# Binding a helical face of a DUF5655 protein

An oily isoleucine sits among charged neighbours on a helix of our target, a DUF5655 domain-containing protein from Candidatus Falkowbacteria. A 76-residue minibinder is modelled against this face, using two helices.

Target sequence: MKLIIYKQDLPEPLERFMRHAGYAPHLDSFVRRLTRLEYPRFHVYLKEEKDRVIINLHLDQKKPSYGGGTHAHSGEYDGELVRGEIGRLKELLIELLDAQSVLDI

Starting binder: QNPARRERDRARKMRMIFRLLSILRKLIIKISKIARSPSGPKDEKKKKKKIKKLLKTIIRAIRLLARIIEEDDEDQ

Predicted complex (target, then binder):
């Protein structure tokens, strides 16, 4: 699932925003665990364009395996989790704007 | 389709809209207070800088509000 944020609408540098969202660097991407366990976790790939950033959000249920089919038939549940995380990121943008609105004059 | 999910998504969208409107109201009130406050020549530069900062935040809030209003839940 994708979240598009225009650069002019981002109140801080993208990497700082990801850190505020609780993400940590992971190779060429960012991850945020849902629990203390390594999985499940949100996995984010960032694509930076001229005037916007694209946040590609996925849910990693567990470590990839060779021929082990743990294709959870919970795709609707995973989609709900990803949709909720997109919503959380949007609400964080609003929260950061609110924080700027209450900074001392 | 899951009606409970649609209702939660709709409630979140409305919450975001109302929060952005509240932020805009606070920012406009702040700018008014700063613009009407007495200041000496030295403080006018600070005052202008503060107003510019608040205006940037207002513009961001308006853009984000417009994107949320235009957003179609079916496209998500």
């Amino acid at each position: 699932m994708k979240l598009i944020i225009y650069k002019q609408d981002l109140p801080e540098p993208l990497e700082r925003f990801m850190r505020h969202a609780g993400y940590a660097p992971h190779l060429d991407s960012f991850v945020r665990r849902l629990t203390r366990l390594e999985y499940p976790r949100f996995h984010v790939y960032l694509k930076e364009e001229k005037d916007r950033v694209i946040i590609n959000l996925h849910l990693d249920q567990k470590k990839p395996s060779y021929g082990g089919g743990t294709h959870a038939h919970s795709g609707e549940y995973d989609g709900e989790l990803v949709r909720g995380e997109i919503g959380r990121l949007k609400e964080l943008l609003i929260e950061l704007l609110d924080a700027q609105s209450v900074l001392d004059i | 389709q899951n009606p409970a999910r649609r209702e939660r998504d709709r409630a979140r969208k409305m919450r975001m809209i109302f929060r952005l409107l509240s932020i805009l109201r606070k920012l406009i009130i702040k700018i008014s207070k700063i613009a009407r406050s007495p200041s000496g020549p030295k403080d006018e530069k600070k005052k202008k800088k503060k107003i510019k900062k608040l205006l940037k935040t207002i513009i961001r809030a308006i853009r984000l509000l417009a994107r949320i209003i235009e957003e179609d839940d079916e496209d998500q």

All structures and binding effects here come from computation, not from experiment. Each variant changes the binder and is compared with the incumbent, the best design so far.

## Variant 1: L20→M and R67→Q

Binder L20 rests on that isoleucine, target I94, while binder R67 lies against target Y6 and forms a salt bridge with D9. If both are replaced, would binding suffer?

Result: Yes, it is predicted to suffer. M20 reaches target I94 and L97, but Q67 trades arginine's contacts for a hydrogen bond to the target's I4 backbone. The lost charge pair may be the cost, though neither substitution is tested alone.

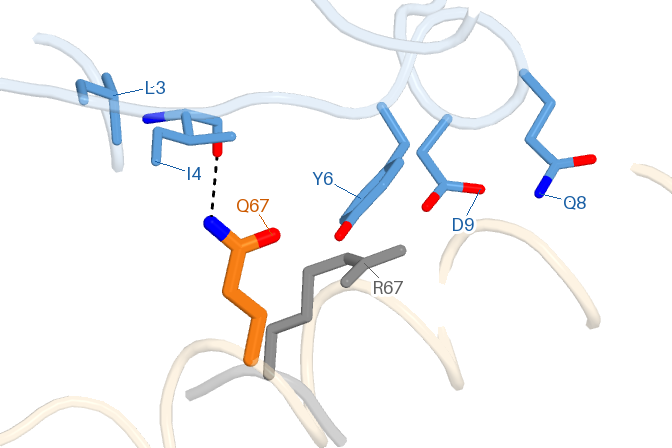
Binder R67→Q near target I4, Y6 and D9, with the old side chain gray, the new one orange and target residues blue. Here and below, any dashes link polar atoms that lie close in one sampled model; the description keeps to bonds found in a majority of the models.

## Variant 2: R5→D

Binder R5, early in the first helix, sits near the like charge of target R83. How does reversing its charge affect the favourability of binding?

Result: Predicted favourability is about the same, so the incumbent stays. D5 lies against target E80, apparently exchanging one repulsion for another.

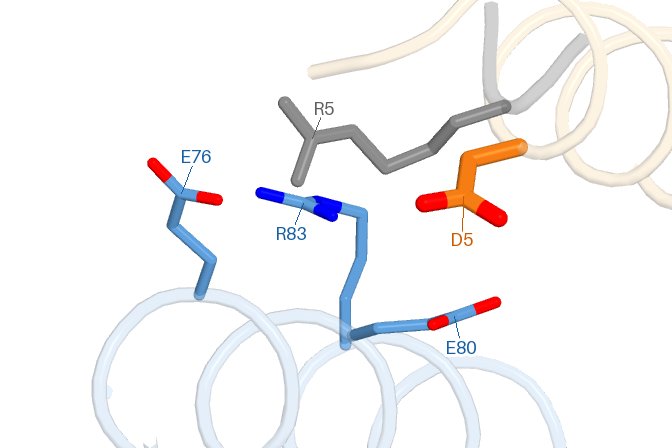
Binder R5→D near target E80 and R83.

## Variant 3: R19→I

Binder R19 lies across target I94 and pairs with D98. What consequence does isoleucine have here?

Result: Modelled binding becomes weaker. I19 keeps the I94 contact but cannot form the salt bridge. The position seems to need both arginine's hydrocarbon stem and its charged tip.

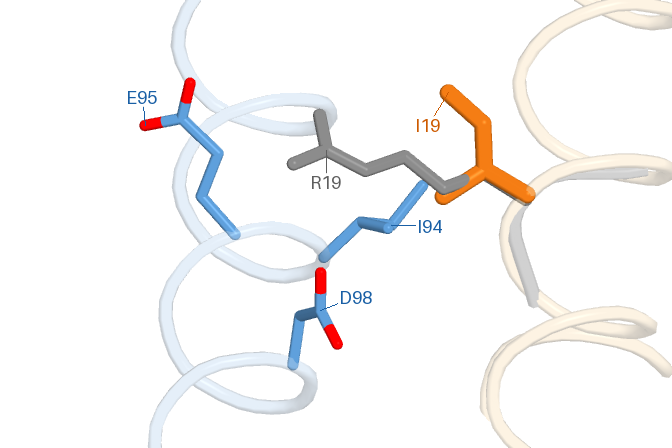
Binder R19→I near target I94 and D98.

## Variant 4: A61→P and R63→Q

In the binder's second helix, A61 grazes target L97, while R63 hydrogen-bonds to target Q8 and pairs with D9. Do these substitutions tend to improve or spoil binding?

Result: They are predicted to spoil it. P61 has no lasting contact, and Q63 only brushes target Q8 and D9. Proline's tendency to disrupt helices and the missing salt bridge are both plausible causes.

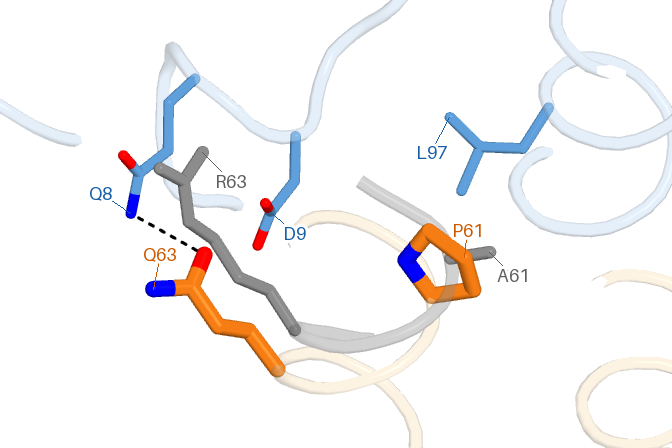
Binder A61→P and R63→Q near target Q8, D9 and L97.

## Variant 5: R60→I and I68→L

Binder R60 hydrogen-bonds to the target's Q8 backbone and touches D9, P11 and L97. Binder I68 just reaches target I94. Would replacing both hurt binding?

Result: No, predicted binding improves, and this becomes the incumbent. I60 nestles against target D9 and L97, while L68 makes no lasting contact. Binder T57 now meets target L97, and binder L64 meets target L93. A smaller residue at 60 may let the helix settle, but the credit belongs to the pair.

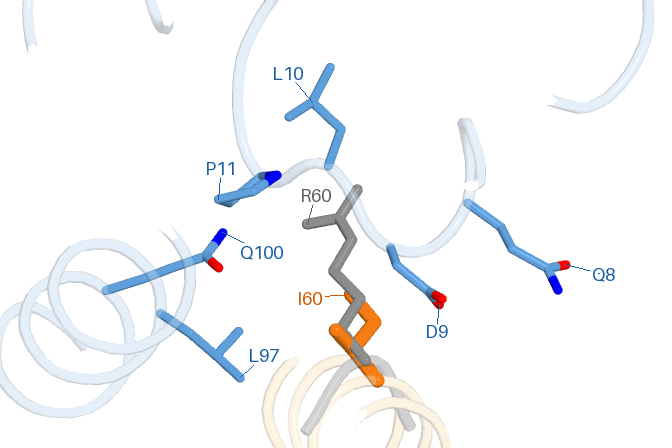
Binder R60→I near target Q8, D9, P11 and L97.

## Variant 6: R12→H

Binder R12 covers target G87 and forms a salt bridge with E91. How does histidine affect the favourability of binding?

Result: Computed favourability goes down. H12 touches the same residues but offers E91 only a hydrogen bond. Histidine is mostly uncharged at neutral pH, which probably makes it a poorer partner for glutamate.

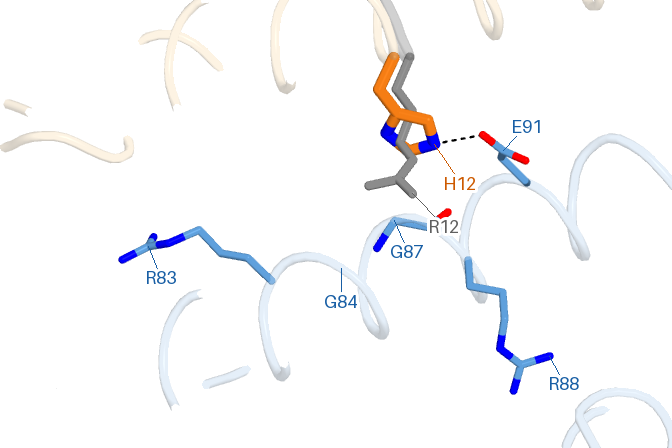
Binder R12→H near target G87 and E91.

## Variant 7: K30→V

Binder K30 hydrogen-bonds to the backbone of target S101. What consequence does valine have?

Result: Essentially none is predicted, and the incumbent stays. V30 gives up that bond and leans on target I105, so a nonpolar contact seems to offset a polar one.

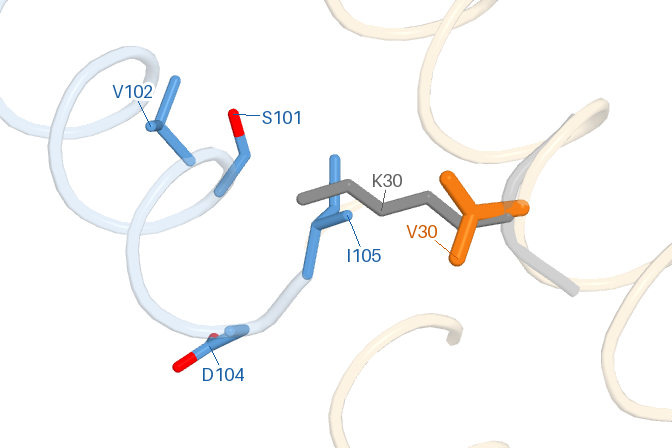
Binder K30→V near target S101 and I105.

## Variant 8: L27→F

Binder L27 rests against target S101. Does an aromatic ring tend to improve or spoil binding?

Result: In the model it does neither, and leucine stays. F27 touches target Q100 and S101, and binder T57 gains a hydrogen bond to Q100. Extra hydrocarbon may be worth little against these polar residues.

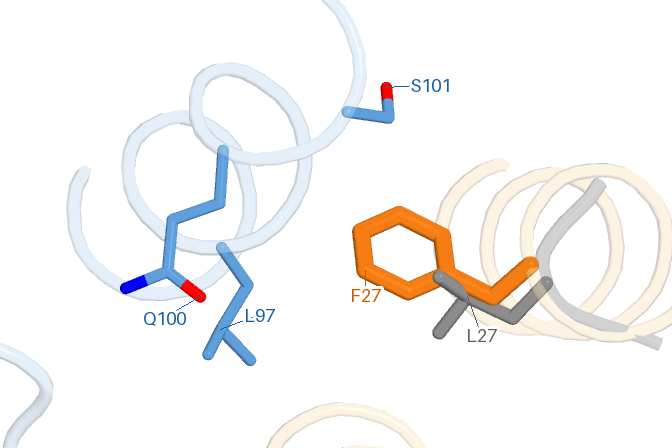
Binder L27→F near target Q100 and S101.

## Variant 9: I60→Y

Binder I60 sits against target D9 and L97. If it becomes tyrosine, would binding suffer?

Result: Yes, the predicted loss is large. Y60 touches target P11 and L97, while binder L64 loses hold of target L93. The rigid, bulky ring may keep the second helix from seating closely.

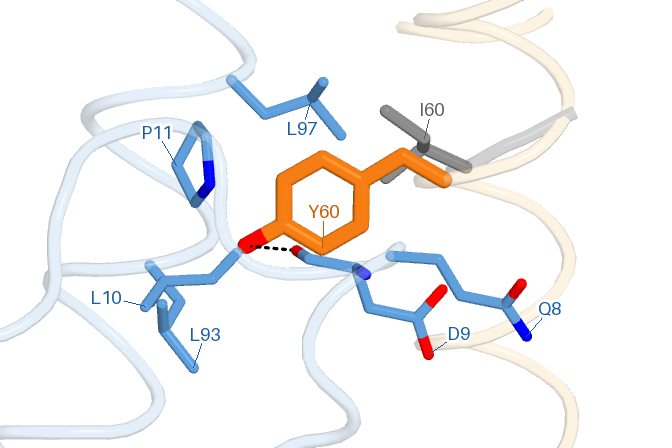
Binder I60→Y near target D9, P11, L93 and L97.

## Variant 10: R5→K and R63→F

Binder R5 now touches target E80 and R83, while binder R63 touches target Q8 and pairs with D9. How do these substitutions affect the favourability of binding?

Result: It is predicted to fall. K5 gains a salt bridge to E80, though it remains near R83. F63 keeps Q8 but loses the D9 pairing. Since position 5 tolerated charge reversal, suspicion falls on F63, without proof.

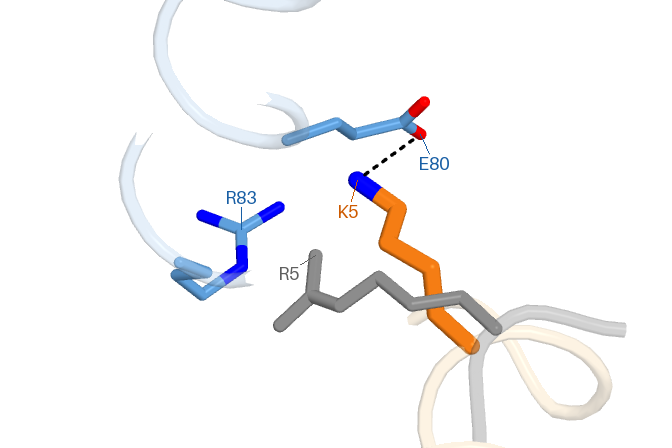
Binder R5→K near target E80 and R83.

## Variant 11: K30→I

Binder K30 still bonds to the target's S101 backbone. What consequence does isoleucine have?

Result: Modelled binding is about unchanged, and lysine stays. Like valine, I30 swaps the bond for contact with target I105, apparently another even trade.

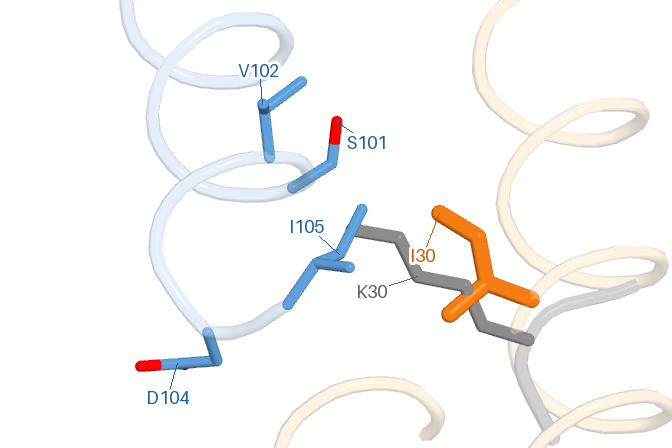
Binder K30→I near target S101 and I105.

## Variant 12: K26→R and A61→R

Binder K26 pairs with target D98, and binder A61 hardly reaches target L97. Does arginine at both positions tend to improve or spoil binding?

Result: It is predicted to improve it, giving a new incumbent. R26 keeps the D98 salt bridge, hydrogen-bonds to target S101 and touches V102. R61 lies against target L97. Elsewhere, binder R5 replaces binder R8 as the partner of target E80, and binder L27 leaves S101. Greater reach plausibly helps, though the two effects cannot be separated.

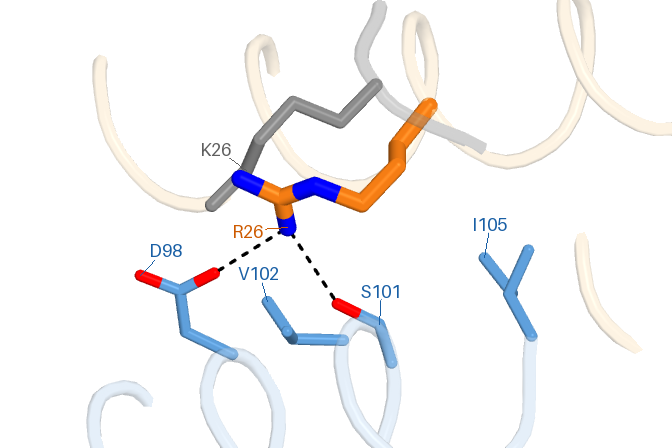
Binder K26→R near target D98, S101 and V102.

## Variant 13: I23→Y and R67→W

Binder I23 sits on target L97 and D98, while binder R67 touches target Y6 and pairs with D9. If both become aromatic, would binding suffer?

Result: Yes, predicted binding suffers greatly, and the binder shifts position. Y23 touches target D98 and hydrogen-bonds to S101, while W67 meets target L3, K90 and L93. The D9 pairing disappears, as do binder R26's contacts with target D98, S101 and V102. Either ring, or both, may be too bulky for the earlier fit.

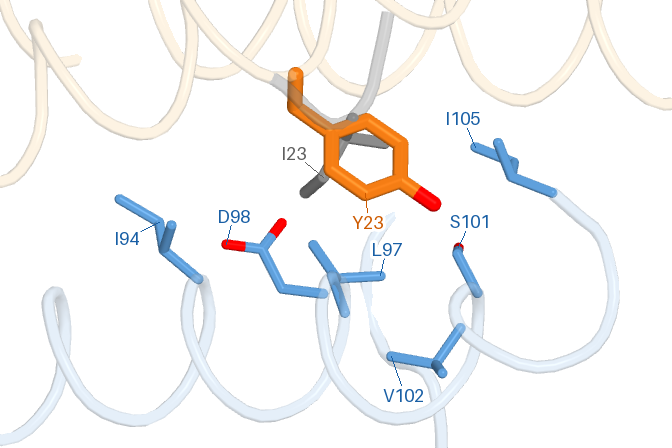
Binder I23→Y near target L97, D98 and S101.

## Variant 14: L27→Y

In the incumbent, binder L27 has no lasting target contact. How does tyrosine affect the favourability of binding?

Result: Computed favourability goes up, and this becomes the incumbent. Y27 lies against target S101 and D104 and hydrogen-bonds to D104, although binder K30 loses a bond to that residue's backbone. Phenylalanine brought no gain, which points to the hydroxyl, but it was tried in an earlier incumbent.

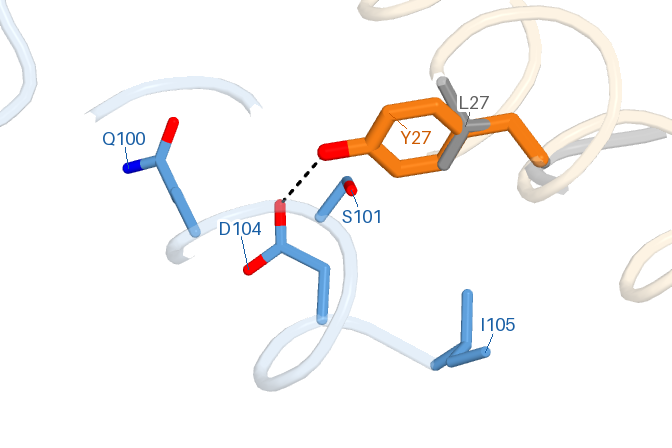
Binder L27→Y near target S101 and D104.

## Variant 15: L20→N and L64→I

Binder L20 rests on target I94, and binder L64 now touches target D9. What consequence do these substitutions have?

Result: Predicted binding becomes far weaker, and the model cannot place the binder reliably, so no new contacts can be read. Asparagine is a poor chemical match for I94, and isoleucine's branching near the backbone may disturb packing. Either could be responsible.

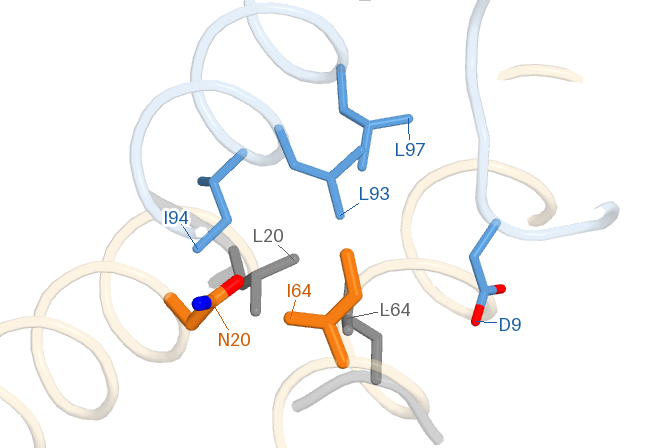
Binder L20→N and L64→I near target D9, L93, I94 and L97.

## Variant 16: R6→K and I60→N

Binder R6 makes no lasting target contact, and binder I60 now touches target Q8. Do these substitutions tend to improve or spoil binding?

Result: The prediction suggests neither, so the incumbent stays. K6 is likewise out of contact, and N60 still touches Q8. Modest size may matter more than hydrophobicity at position 60.

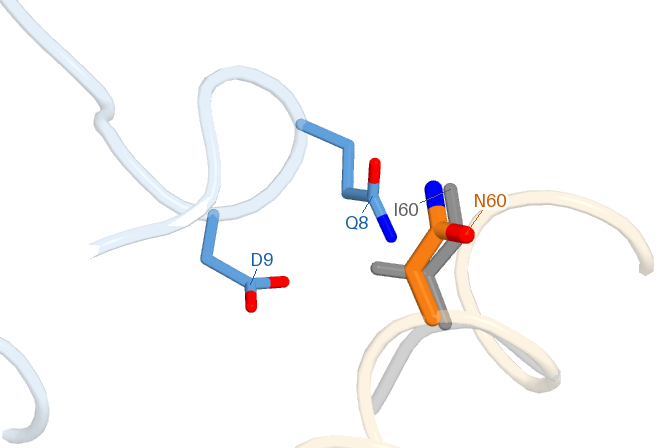
Binder I60→N near target Q8 and D9.

## The best design

Variant 14 is the overall best, carrying K26→R, L27→Y, R60→I, A61→R and I68→L. It is predicted to bind far better than the starting binder, with a confidently modelled interface.

Final binder: QNPARRERDRARKMRMIFRLLSILRRYIIKISKIARSPSGPKDEKKKKKKIKKLLKTIIIRIRLLARLIEEDDEDQ

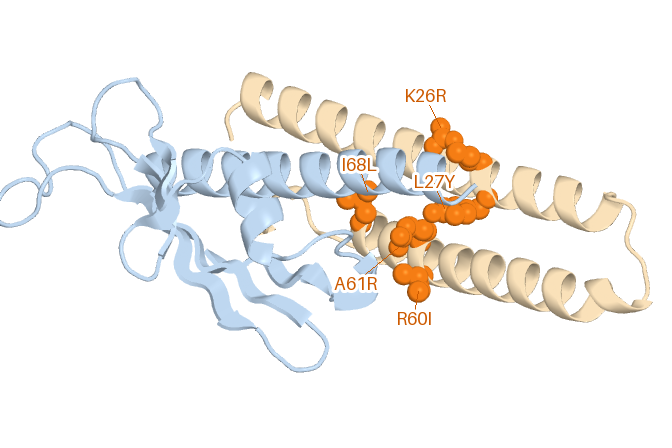
The final complex, with the target pale blue, the binder pale orange and side chains that differ from the start as orange spheres.

## What this target wants

The predictions favour a nonpolar centre bordered by positive charges. Binder M16, L20 and I23 cover the patch around target I94 and L97. Arginines at binder 12 and 19 pair with target E91 and D98, and replacing either alone weakens predicted binding. Binder R15 also pairs with E91, and binder E71 with target K90, though neither is varied.

Near the target's C-terminus, the predictions favour long side chains with polar tips: binder R26 for target D98 and S101, Y27 for D104, and R61 for L97 and Q100. The two arginines are supported only as a pair. Binder position 60 suits a compact residue, while 5 and 30 appear tolerant.

The predictions argue against tyrosine at binder 60 and, less cleanly because those substitutions come in pairs, against large rings at 23 and 67, proline at 61 and asparagine at 20. They also favour keeping binder R63 and R67 near target D9: every variant replacing either fares worse, although only R67 retains its salt bridge in the final model.